# Nanobody mutations against a pentapeptide repeat protein

The target is a pentapeptide repeat-containing protein from Hyphomicrobiales.

Target sequence: MTQAARGETRREFRIDLSGTFIRRTDLSNADLEGADLRGADCAFVNFRGANLRDAMLDGTNLKGADLTGVRNLTRAQIARAIIDDQTILPSALAE

Starting nanobody, numbered sequentially along the chain: EVQLVESGGGVVQPGGSLRLSCVASRIDFGLNFFAWYRQTPGNQRDWLATILPDSGTKYADSVKGRFTVSRDNAKNTVYLQMNSLRPEDTALYYCRDITKSYWGQGTLVTVSS

Folding the sequences together gives this model.
């Protein structure tokens, strides 16, 4: 029995973008708190100023992505993602 | 300024169908991500479905197989086709432009015998 079939429904407010191909799109200033981005292809996406609090980034392709000014992103979250030397990290996380 | 106007809500019997529309203005519609949410009194909005610029889709488990989101870029419109409606689907339904974080005003769906 899925959660959707029972009378006391678990609330689902998290947007699911897992496994999607969203390369080179503009998500600047987007509110992606809690978003499921696991396995998504986010290469060269503009995330400038987006809110990534609690976003799931396991296996997320962030090669070339622009994370300048991203809010609420932790080092633990980014460690689960795939980055390269073209990924622009927010200053708090830049090495 | 972006404006999103939802329509197509109404009263329907259990097992029935409705098609909701969300017309967007003053945006570059073809590049934007849209989502549908719904809200019951006393609760926050629940996510239902997402549609990408390339028409890729994702659905919440509670509506998968019953609801279909689609888009018509020529009409700047996002649709939500709702089939096999149940009383628990009664809610205010919102369209959201994820890319710009804008919300519509909502359209009411009531499923009642």
């Amino acid at each position: 029995m899925t959660q959707a079939a029972r009378g006391e429904t678990r609330r689902e407010f998290r947007i699911d973008l897992s496994g999607t191909f969203i390369r080179r799109t503009d998500l600047s200033n987007a509110d992606l708190e809690g978003a499921d981005l696991r396995g998504a292809d986010c290469a060269f996406v503009n995330f400038r100023g987006a809110n990534l609090r609690d976003a799931m980034l396991d296996g997320t392709n962030l090669k070339g992505a622009d994370l300048t000014g991203v809010r609420n992103l932790t080092r633990a979250q980014i460690a689960r993602a795939i980055i390269d030397d073209q990924t622009i990290l927010p200053s708090a996380l830049a090495e | 300024e972006v404006q999103l106007v939802e329509s197509g809500g109404g009263v329907v019997q259990p097992g029935g169908s409705l098609r909701l529309s969300c017309v967007a203005s003053r945006i570059d519609f073809g590049l934007n991500f849209f989502a549908w949410y719904r809200q019951t009194p006393g609760n926050q909005r629940d996510w239902l479905a997402t549609i990408l610029p390339d028409s890729g889709t994702k659905y919440a488990d509670s509506v998968k197989g019953r609801f279909t989101v689609s888009r018509d870029n020529a009409k700047n419109t996002v649709y939500l086709q709702m089939n096999s409606l149940r009383p628990e689907d009664t809610a205010l339904y919102y369209c959201r432009d994820i890319t710009k974080s804008y919300w519509g005003q909502g359209t009411l769906v009531t499923v009642s015998s």

Every structure and binding outcome here comes from computation, and none from measurement.

## 1. Position 52

With isoleucine in place of Leu52, in the nanobody's CDR2, the predicted effect is neutral. Leucine rests against the target's Thr20 and Ile22, while isoleucine keeps only Ile22. Elsewhere, nanobody Tyr37 gains contact with target Phe13. The two isomers are similarly hydrophobic, which may explain why the exchange matters little. The parent sequence, meaning the best design so far, keeps leucine.

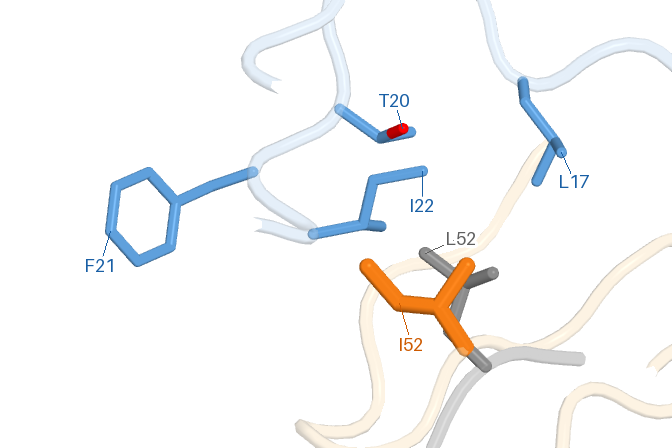
Isoleucine in place of Leu52, with the old side chain gray, the new one orange, and target Leu17, Thr20, Phe21 and Ile22 blue. These views use one predicted model apiece and draw its polar contacts as dashes; the text goes by what most predictions agree on, which may be fewer bonds.

## 2. Position 99

Isoleucine in place of Thr99, in CDR3, has a negative predicted effect. Threonine only grazes the target's Asp26, Ser28 and Ala30, and isoleucine sits just as loosely by Leu27, Asn29, Ala30 and Asp31. Nanobody Ser101 also loses its hydrogen bond to the backbone of target Asp31. The added hydrophobic bulk apparently disturbs a neighbor without finding a snug fit. The mutation is dropped.

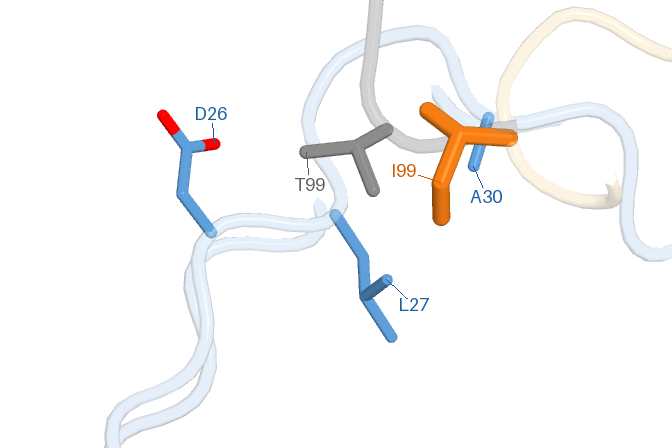
Isoleucine in place of Thr99, near target Asp26, Leu27 and Ala30.

## 3. Position 99

For asparagine in place of Thr99, the predicted effect is positive. Where threonine makes glancing contacts, asparagine hydrogen-bonds to the backbone of target Asp26 and lies against Leu27. Its amide extends farther than threonine's hydroxyl, which plausibly brings the target's loop backbone within reach. Asn99 joins the parent sequence.

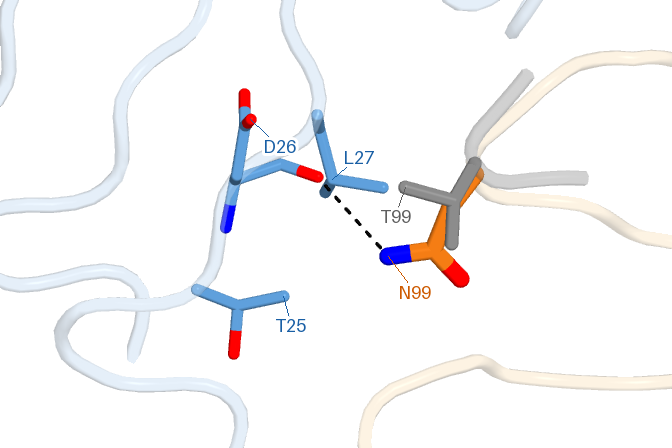
Asparagine in place of Thr99, near target Thr25, Asp26 and Leu27.

## 4. Positions 35 and 58

This design combines glutamate in place of Ala35, in CDR1, with methionine in place of Lys58, in CDR2. The predicted effect is strongly negative, and the nanobody can no longer be placed reliably on the target.

In the parent, Ala35 just brushes target Ile15. Lys58 lies against target Asp16 and Thr20 and hydrogen-bonds to Ser18, including its backbone. Glutamate could force a charge beside a hydrophobic residue, while methionine lacks lysine's hydrogen-bonding amino group. Either could be responsible, and neither is kept.

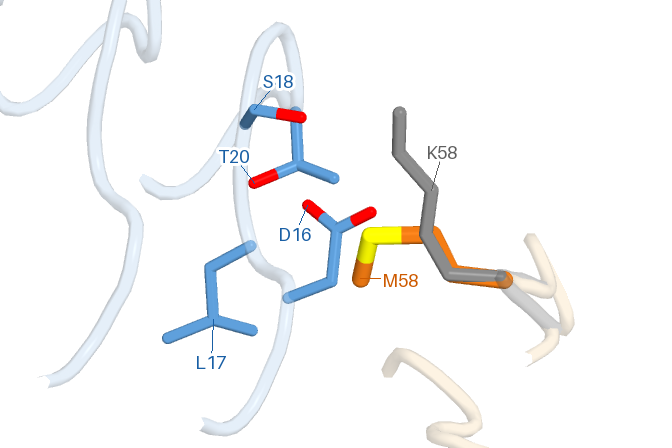
Methionine in place of Lys58, with the variant laid onto the parent's pose near target Asp16, Leu17, Ser18 and Thr20.

## 5. Position 50

Leucine in place of Thr50, in CDR2, gives a positive predicted effect. Threonine skims the target's Ile15, Asp16 and Leu17, whereas leucine packs properly against Leu17. A longer, nonpolar side chain probably closes a gap over this hydrophobic residue. Nanobody Gln44 also gains packing with target Phe13, as does nanobody Ser101 with target Asp31. Leu50 is carried forward.

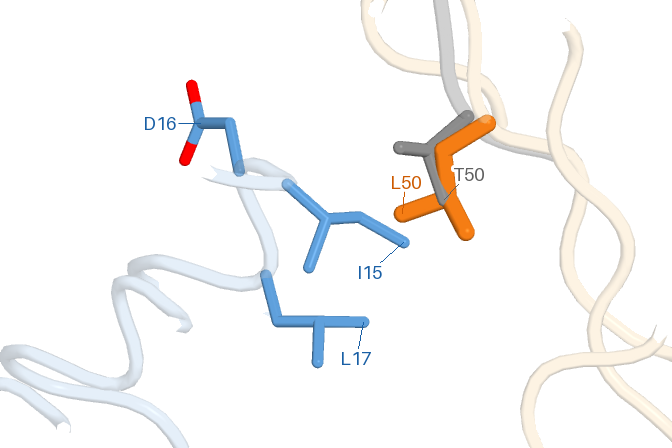
Leucine in place of Thr50, near target Ile15, Asp16 and Leu17.

## 6. Position 101

The predicted effect of threonine in place of Ser101, in CDR3, is negative. Serine sits against target Asp31 and hydrogen-bonds to its backbone, but threonine makes no lasting contact with the target. Both carry a hydroxyl, so threonine's extra methyl group may be what prevents the close approach. Serine stays.

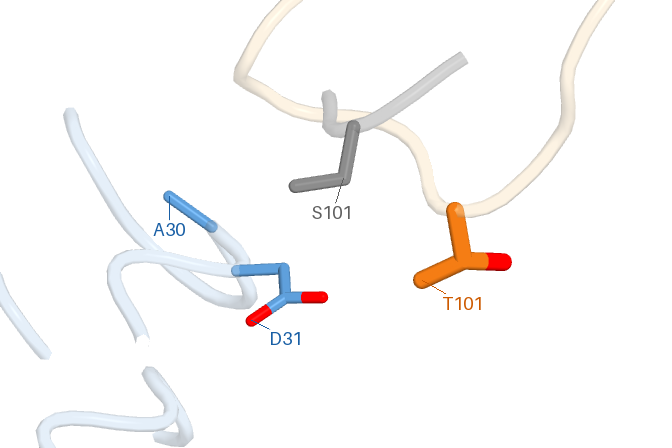
Threonine in place of Ser101, near target Ala30 and Asp31.

## 7. Positions 33 and 101

Isoleucine in place of Phe33, in CDR1, comes with tyrosine in place of Ser101, and their joint predicted effect is negative. Phenylalanine covers the target's Leu17, Ile22, Thr25 and Leu27, while isoleucine only grazes Leu17 and Leu27. Tyrosine packs against target Asn29 and Asp31 and hydrogen-bonds to Arg71 and the Asn29 backbone.

However, both position 101 and nanobody Arg96 lose their hydrogen bonds to the target's Asp31 backbone. The new contacts apparently fail to repay the losses, although the contributions of the two mutations cannot be separated. Both are discarded.

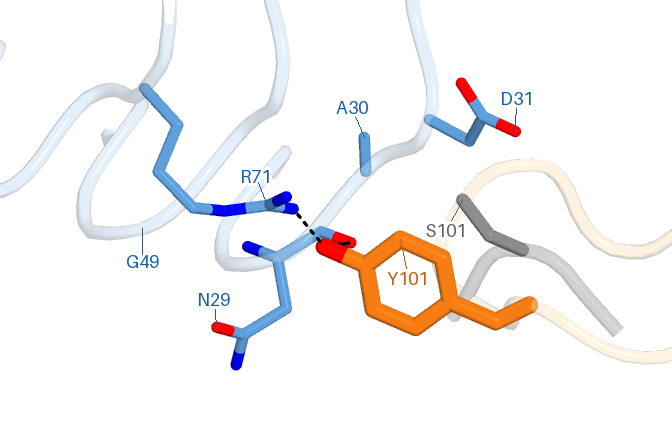
Tyrosine in place of Ser101, with the old nanobody laid onto the new pose near target Asn29, Ala30, Asp31 and Arg71.

## 8. Position 58

With tyrosine in place of Lys58, the predicted effect is strongly negative. In the current parent, lysine forms a salt bridge with target Asp16 alongside its hydrogen bonds to Ser18. The variant has no dependable pose from which to read new contacts. A rigid, neutral ring is presumably a poor substitute for a flexible, positively charged side chain here. Lysine is retained.

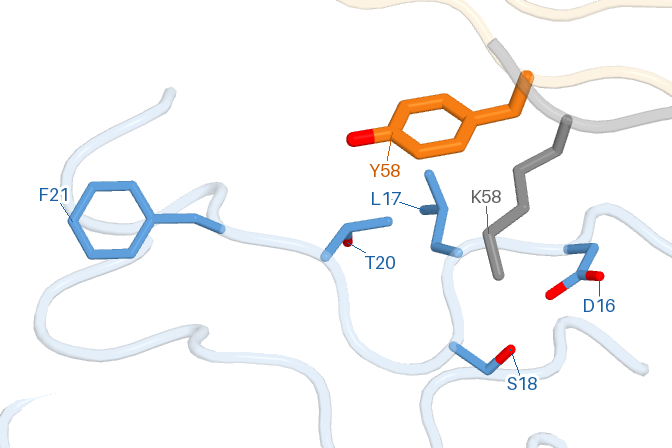
Tyrosine in place of Lys58, near target Asp16, Leu17, Ser18 and Thr20.

## 9. Position 99

Threonine in place of Asn99 restores the starting residue, and the predicted effect is negative. The hydrogen bond to the target's Asp26 backbone disappears, and packing against Leu27 fades to a light touch. Nanobody Leu52 picks up contact with target Ile22, apparently too little to compensate. This reversal supports the value of asparagine now that Leu50 is present, and Asn99 remains.

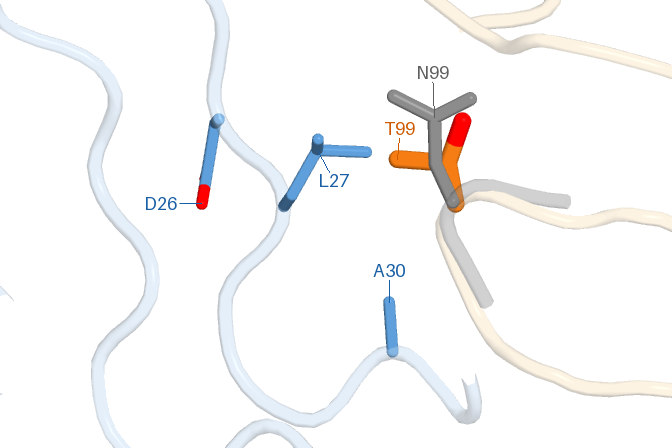
Threonine in place of Asn99, near target Asp26, Leu27 and Ala30.

## 10. Positions 30 and 32

Two CDR1 mutations, arginine in place of Gly30 and tyrosine in place of Asn32, together have a positive predicted effect. Neither position holds a steady contact with the target, before or after. The gains appear in CDR3, where Arg96 forms a salt bridge with target Asp31 and Lys100 hydrogen-bonds to target Ser28, including its backbone.

An indirect influence on loop shape is possible, but the contacts reveal neither the mechanism nor which mutation matters. Both enter the parent sequence.

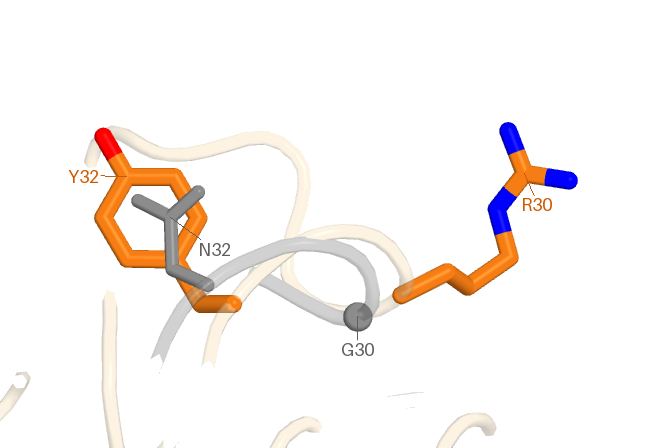
Arginine in place of Gly30 and tyrosine in place of Asn32, with no target residue close enough to draw.

## 11. Positions 96 and 99

For tyrosine in place of Arg96 together with valine in place of Asn99, both in CDR3, the predicted effect is strongly negative. No trustworthy pose emerges. Tyrosine cannot reproduce arginine's salt bridge to target Asp31, and valine has no side-chain group to hydrogen-bond with the target's Asp26 backbone. Removing both polar attachments may release the loop, though their separate costs are unknown. The parent sequence is unchanged.

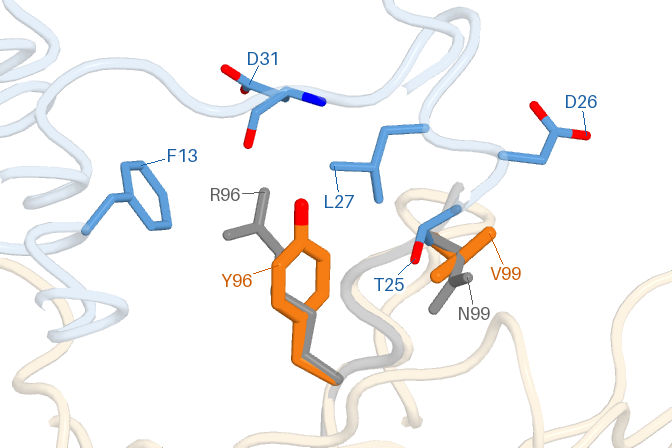
Tyrosine in place of Arg96 and valine in place of Asn99, with the variant laid onto the parent's pose near target Asp26, Leu27 and Asp31.

## 12. Position 58

Arginine in place of Lys58 has a negative predicted effect. It keeps the hydrogen bond to the backbone of target Ser18, but loses lysine's other bond to that residue, along with the packing and salt bridge at Asp16. Positive charge alone therefore seems insufficient: arginine's broad, flat tip may not fit where lysine's compact amino group does. The mutation is set aside.

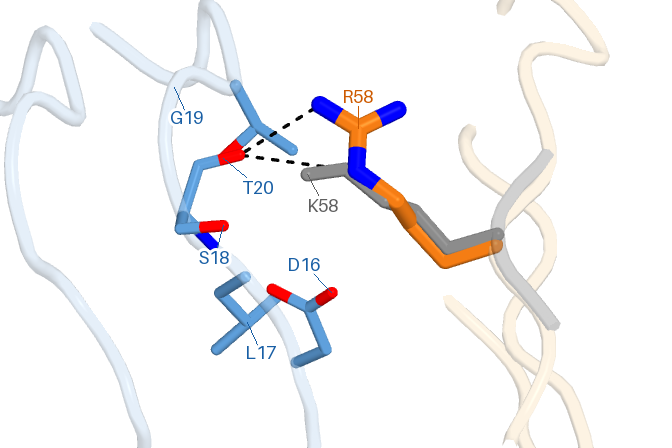
Arginine in place of Lys58, near target Asp16, Leu17, Ser18 and Thr20.

## 13. Position 33

When the design has leucine in place of Phe33, the predicted effect is positive. Phenylalanine packs against the target's Leu17, Ile22 and Thr25, and leucine touches the same residues only lightly, so the contacts do not explain the gain. Perhaps a smaller hydrophobic side chain lets the surrounding interface settle. The earlier design with isoleucine here is no clean test of that idea, because it also changes position 101. Leu33 is adopted.

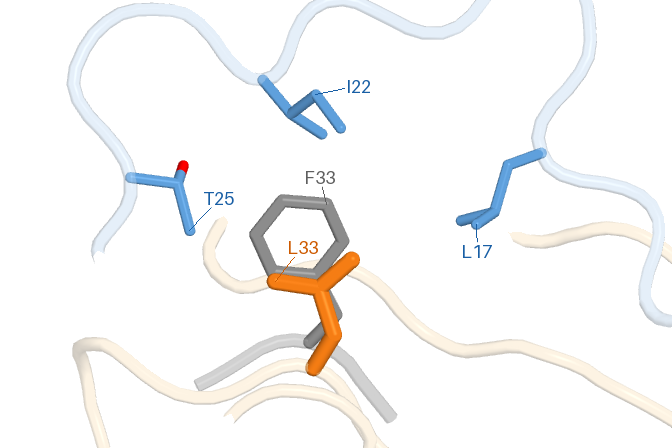
Leucine in place of Phe33, near target Leu17, Ile22 and Thr25.

## 14. Position 58

Tyrosine in place of Lys58 is now tested in the parent carrying Arg30, Tyr32 and Leu33, and the predicted effect is again strongly negative. Lysine engages the target's Asp16, Ser18 and Thr20, whereas the tyrosine variant yields no reliable pose. The CDR1 mutations seem not to reduce the dependence on this lysine, which stays.

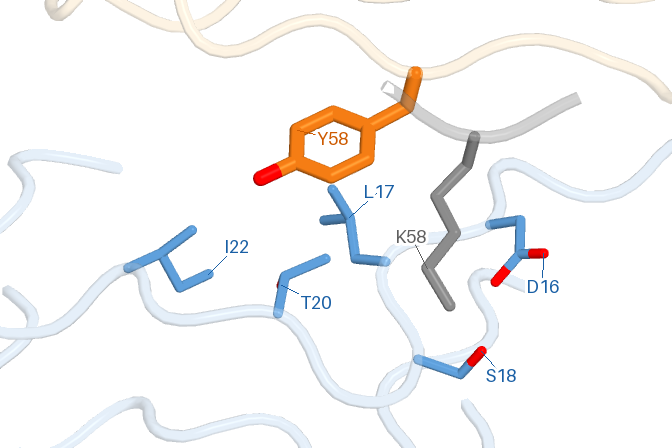
Tyrosine in place of Lys58, near target Asp16, Ser18, Thr20 and Ile22.

## 15. Positions 100 and 101

Serine in place of Lys100 and valine in place of Ser101, neighbors in CDR3, produce a large negative predicted effect. In the parent, Lys100 forms a salt bridge with target Asp26 and hydrogen-bonds to Ser28, while Ser101 nestles against target Ala30 and Asp31. Neither replacement stays in touch with the target, and nanobody Arg96 loses its bond to the Asp31 backbone.

Nanobody Leu33 and Ile98 gain packing with target Leu27, and nanobody Leu52 with target Ile22. These hydrophobic contacts apparently cannot replace the polar network, so the pair is rejected.

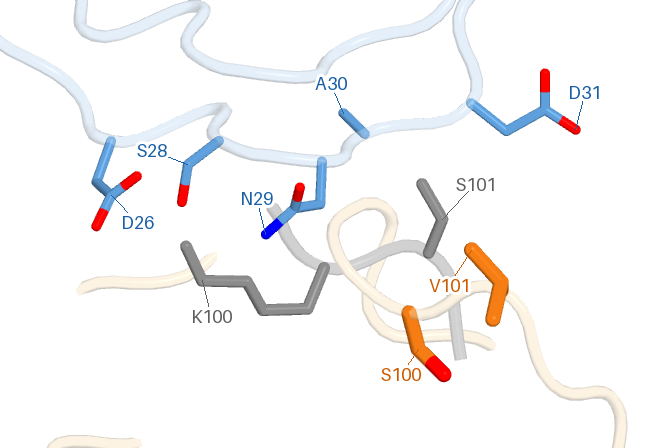
Serine in place of Lys100 and valine in place of Ser101, near target Asp26, Ser28, Ala30 and Asp31.

## 16. Position 101

The predicted effect of lysine in place of Ser101 is strongly negative. Although serine sits beside the target's acidic Asp31, lysine finds no steady partner, and the pose shifts. Nanobody Arg96 loses its bond to the Asp31 backbone, and nanobody Lys100 loses its bonds to target Asp26 and the Ser28 backbone.

New contacts form from nanobody Leu50 to target Ile15 and from nanobody Asn99 to the target's Ser28 backbone, without rescuing the design. As with the other replacements here, the likely problem is that the site suits something as small as serine. Ser101 is kept.

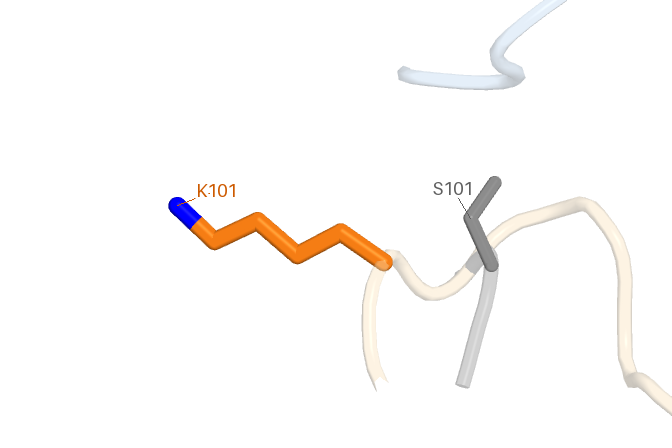
Lysine in place of Ser101, with the old nanobody laid onto the new pose and no target residue close enough to draw.

## 17. Position 33

With tyrosine in place of Leu33, the predicted effect is negative. Compared with leucine's light contacts, tyrosine packs against target Ile22 and hydrogen-bonds to the backbone of Phe21. The nanobody's framework residues Asn43 and Gln44 also gain hydrogen bonds to target Arg11. Yet nanobody Asn99 loses its bond to the target's Asp26 backbone. The ring may tilt the nanobody away from that useful contact, consistent with leucine also outperforming phenylalanine. Leucine remains.

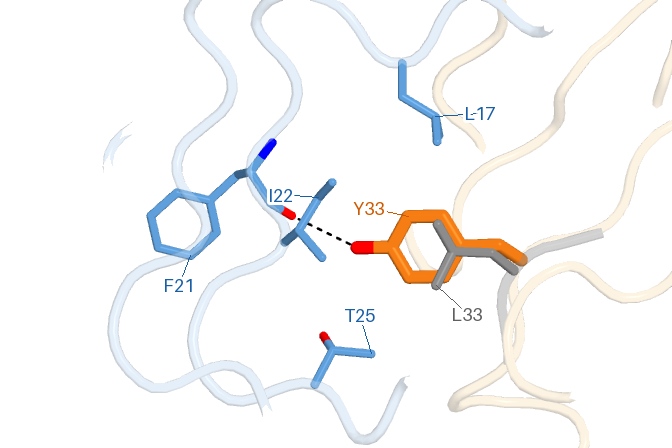
Tyrosine in place of Leu33, near target Leu17, Phe21, Ile22 and Thr25.

## What the predictions favor

The best design overall is design 13, which carries Arg30, Tyr32, Leu33, Leu50 and Asn99. Its modelled interface is confident, and its predicted binding is far better than that of the starting nanobody.

Final sequence: EVQLVESGGGVVQPGGSLRLSCVASRIDFRLYLFAWYRQTPGNQRDWLALILPDSGTKYADSVKGRFTVSRDNAKNTVYLQMNSLRPEDTALYYCRDINKSYWGQGTLVTVSS

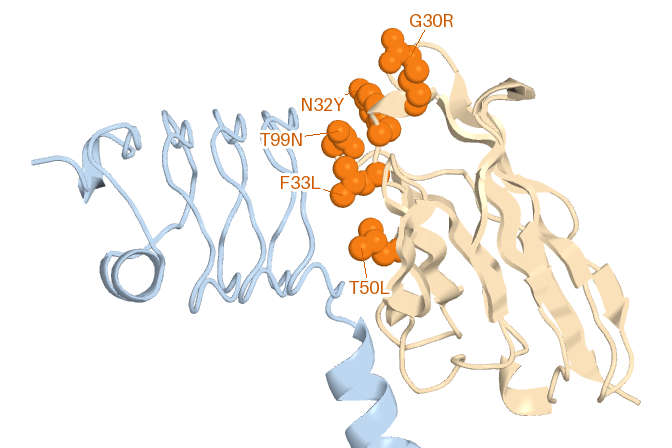
The whole final complex, with the target pale blue, the nanobody pale orange, and side chains that differ from the start shown as orange spheres.

The predictions favor a nanobody that makes precise polar contacts with the target's loops. Position 58 calls for lysine, which pairs with target Asp16 and Ser18. In CDR3, Arg96 and Lys100 supply positive charges for target Asp31 and Asp26, although each is changed only alongside another mutation. Position 99 favors asparagine's amide for the target's Asp26 backbone, and position 101 favors a small serine against its Asp31 backbone.

Around target Leu17, moderately sized hydrophobic side chains do best, with leucine preferred at nanobody positions 33 and 50. Position 52 accepts leucine or isoleucine. Nanobody Gln44, Trp47, Ser62 and Ile98 complete the interface along target Glu12 to Asp16, but their alternatives are untested. Arg30 and Tyr32 help as a pair, without steady contact of their own.

The predictions argue against replacing Lys58, even with arginine, and against enlarging Ser101, putting threonine or isoleucine at position 99, or placing an aromatic ring at position 33. Extra contacts elsewhere tend not to pay when they cost the hydrogen bonds and salt bridges between CDR3 and the target's Asp26 to Asp31 stretch.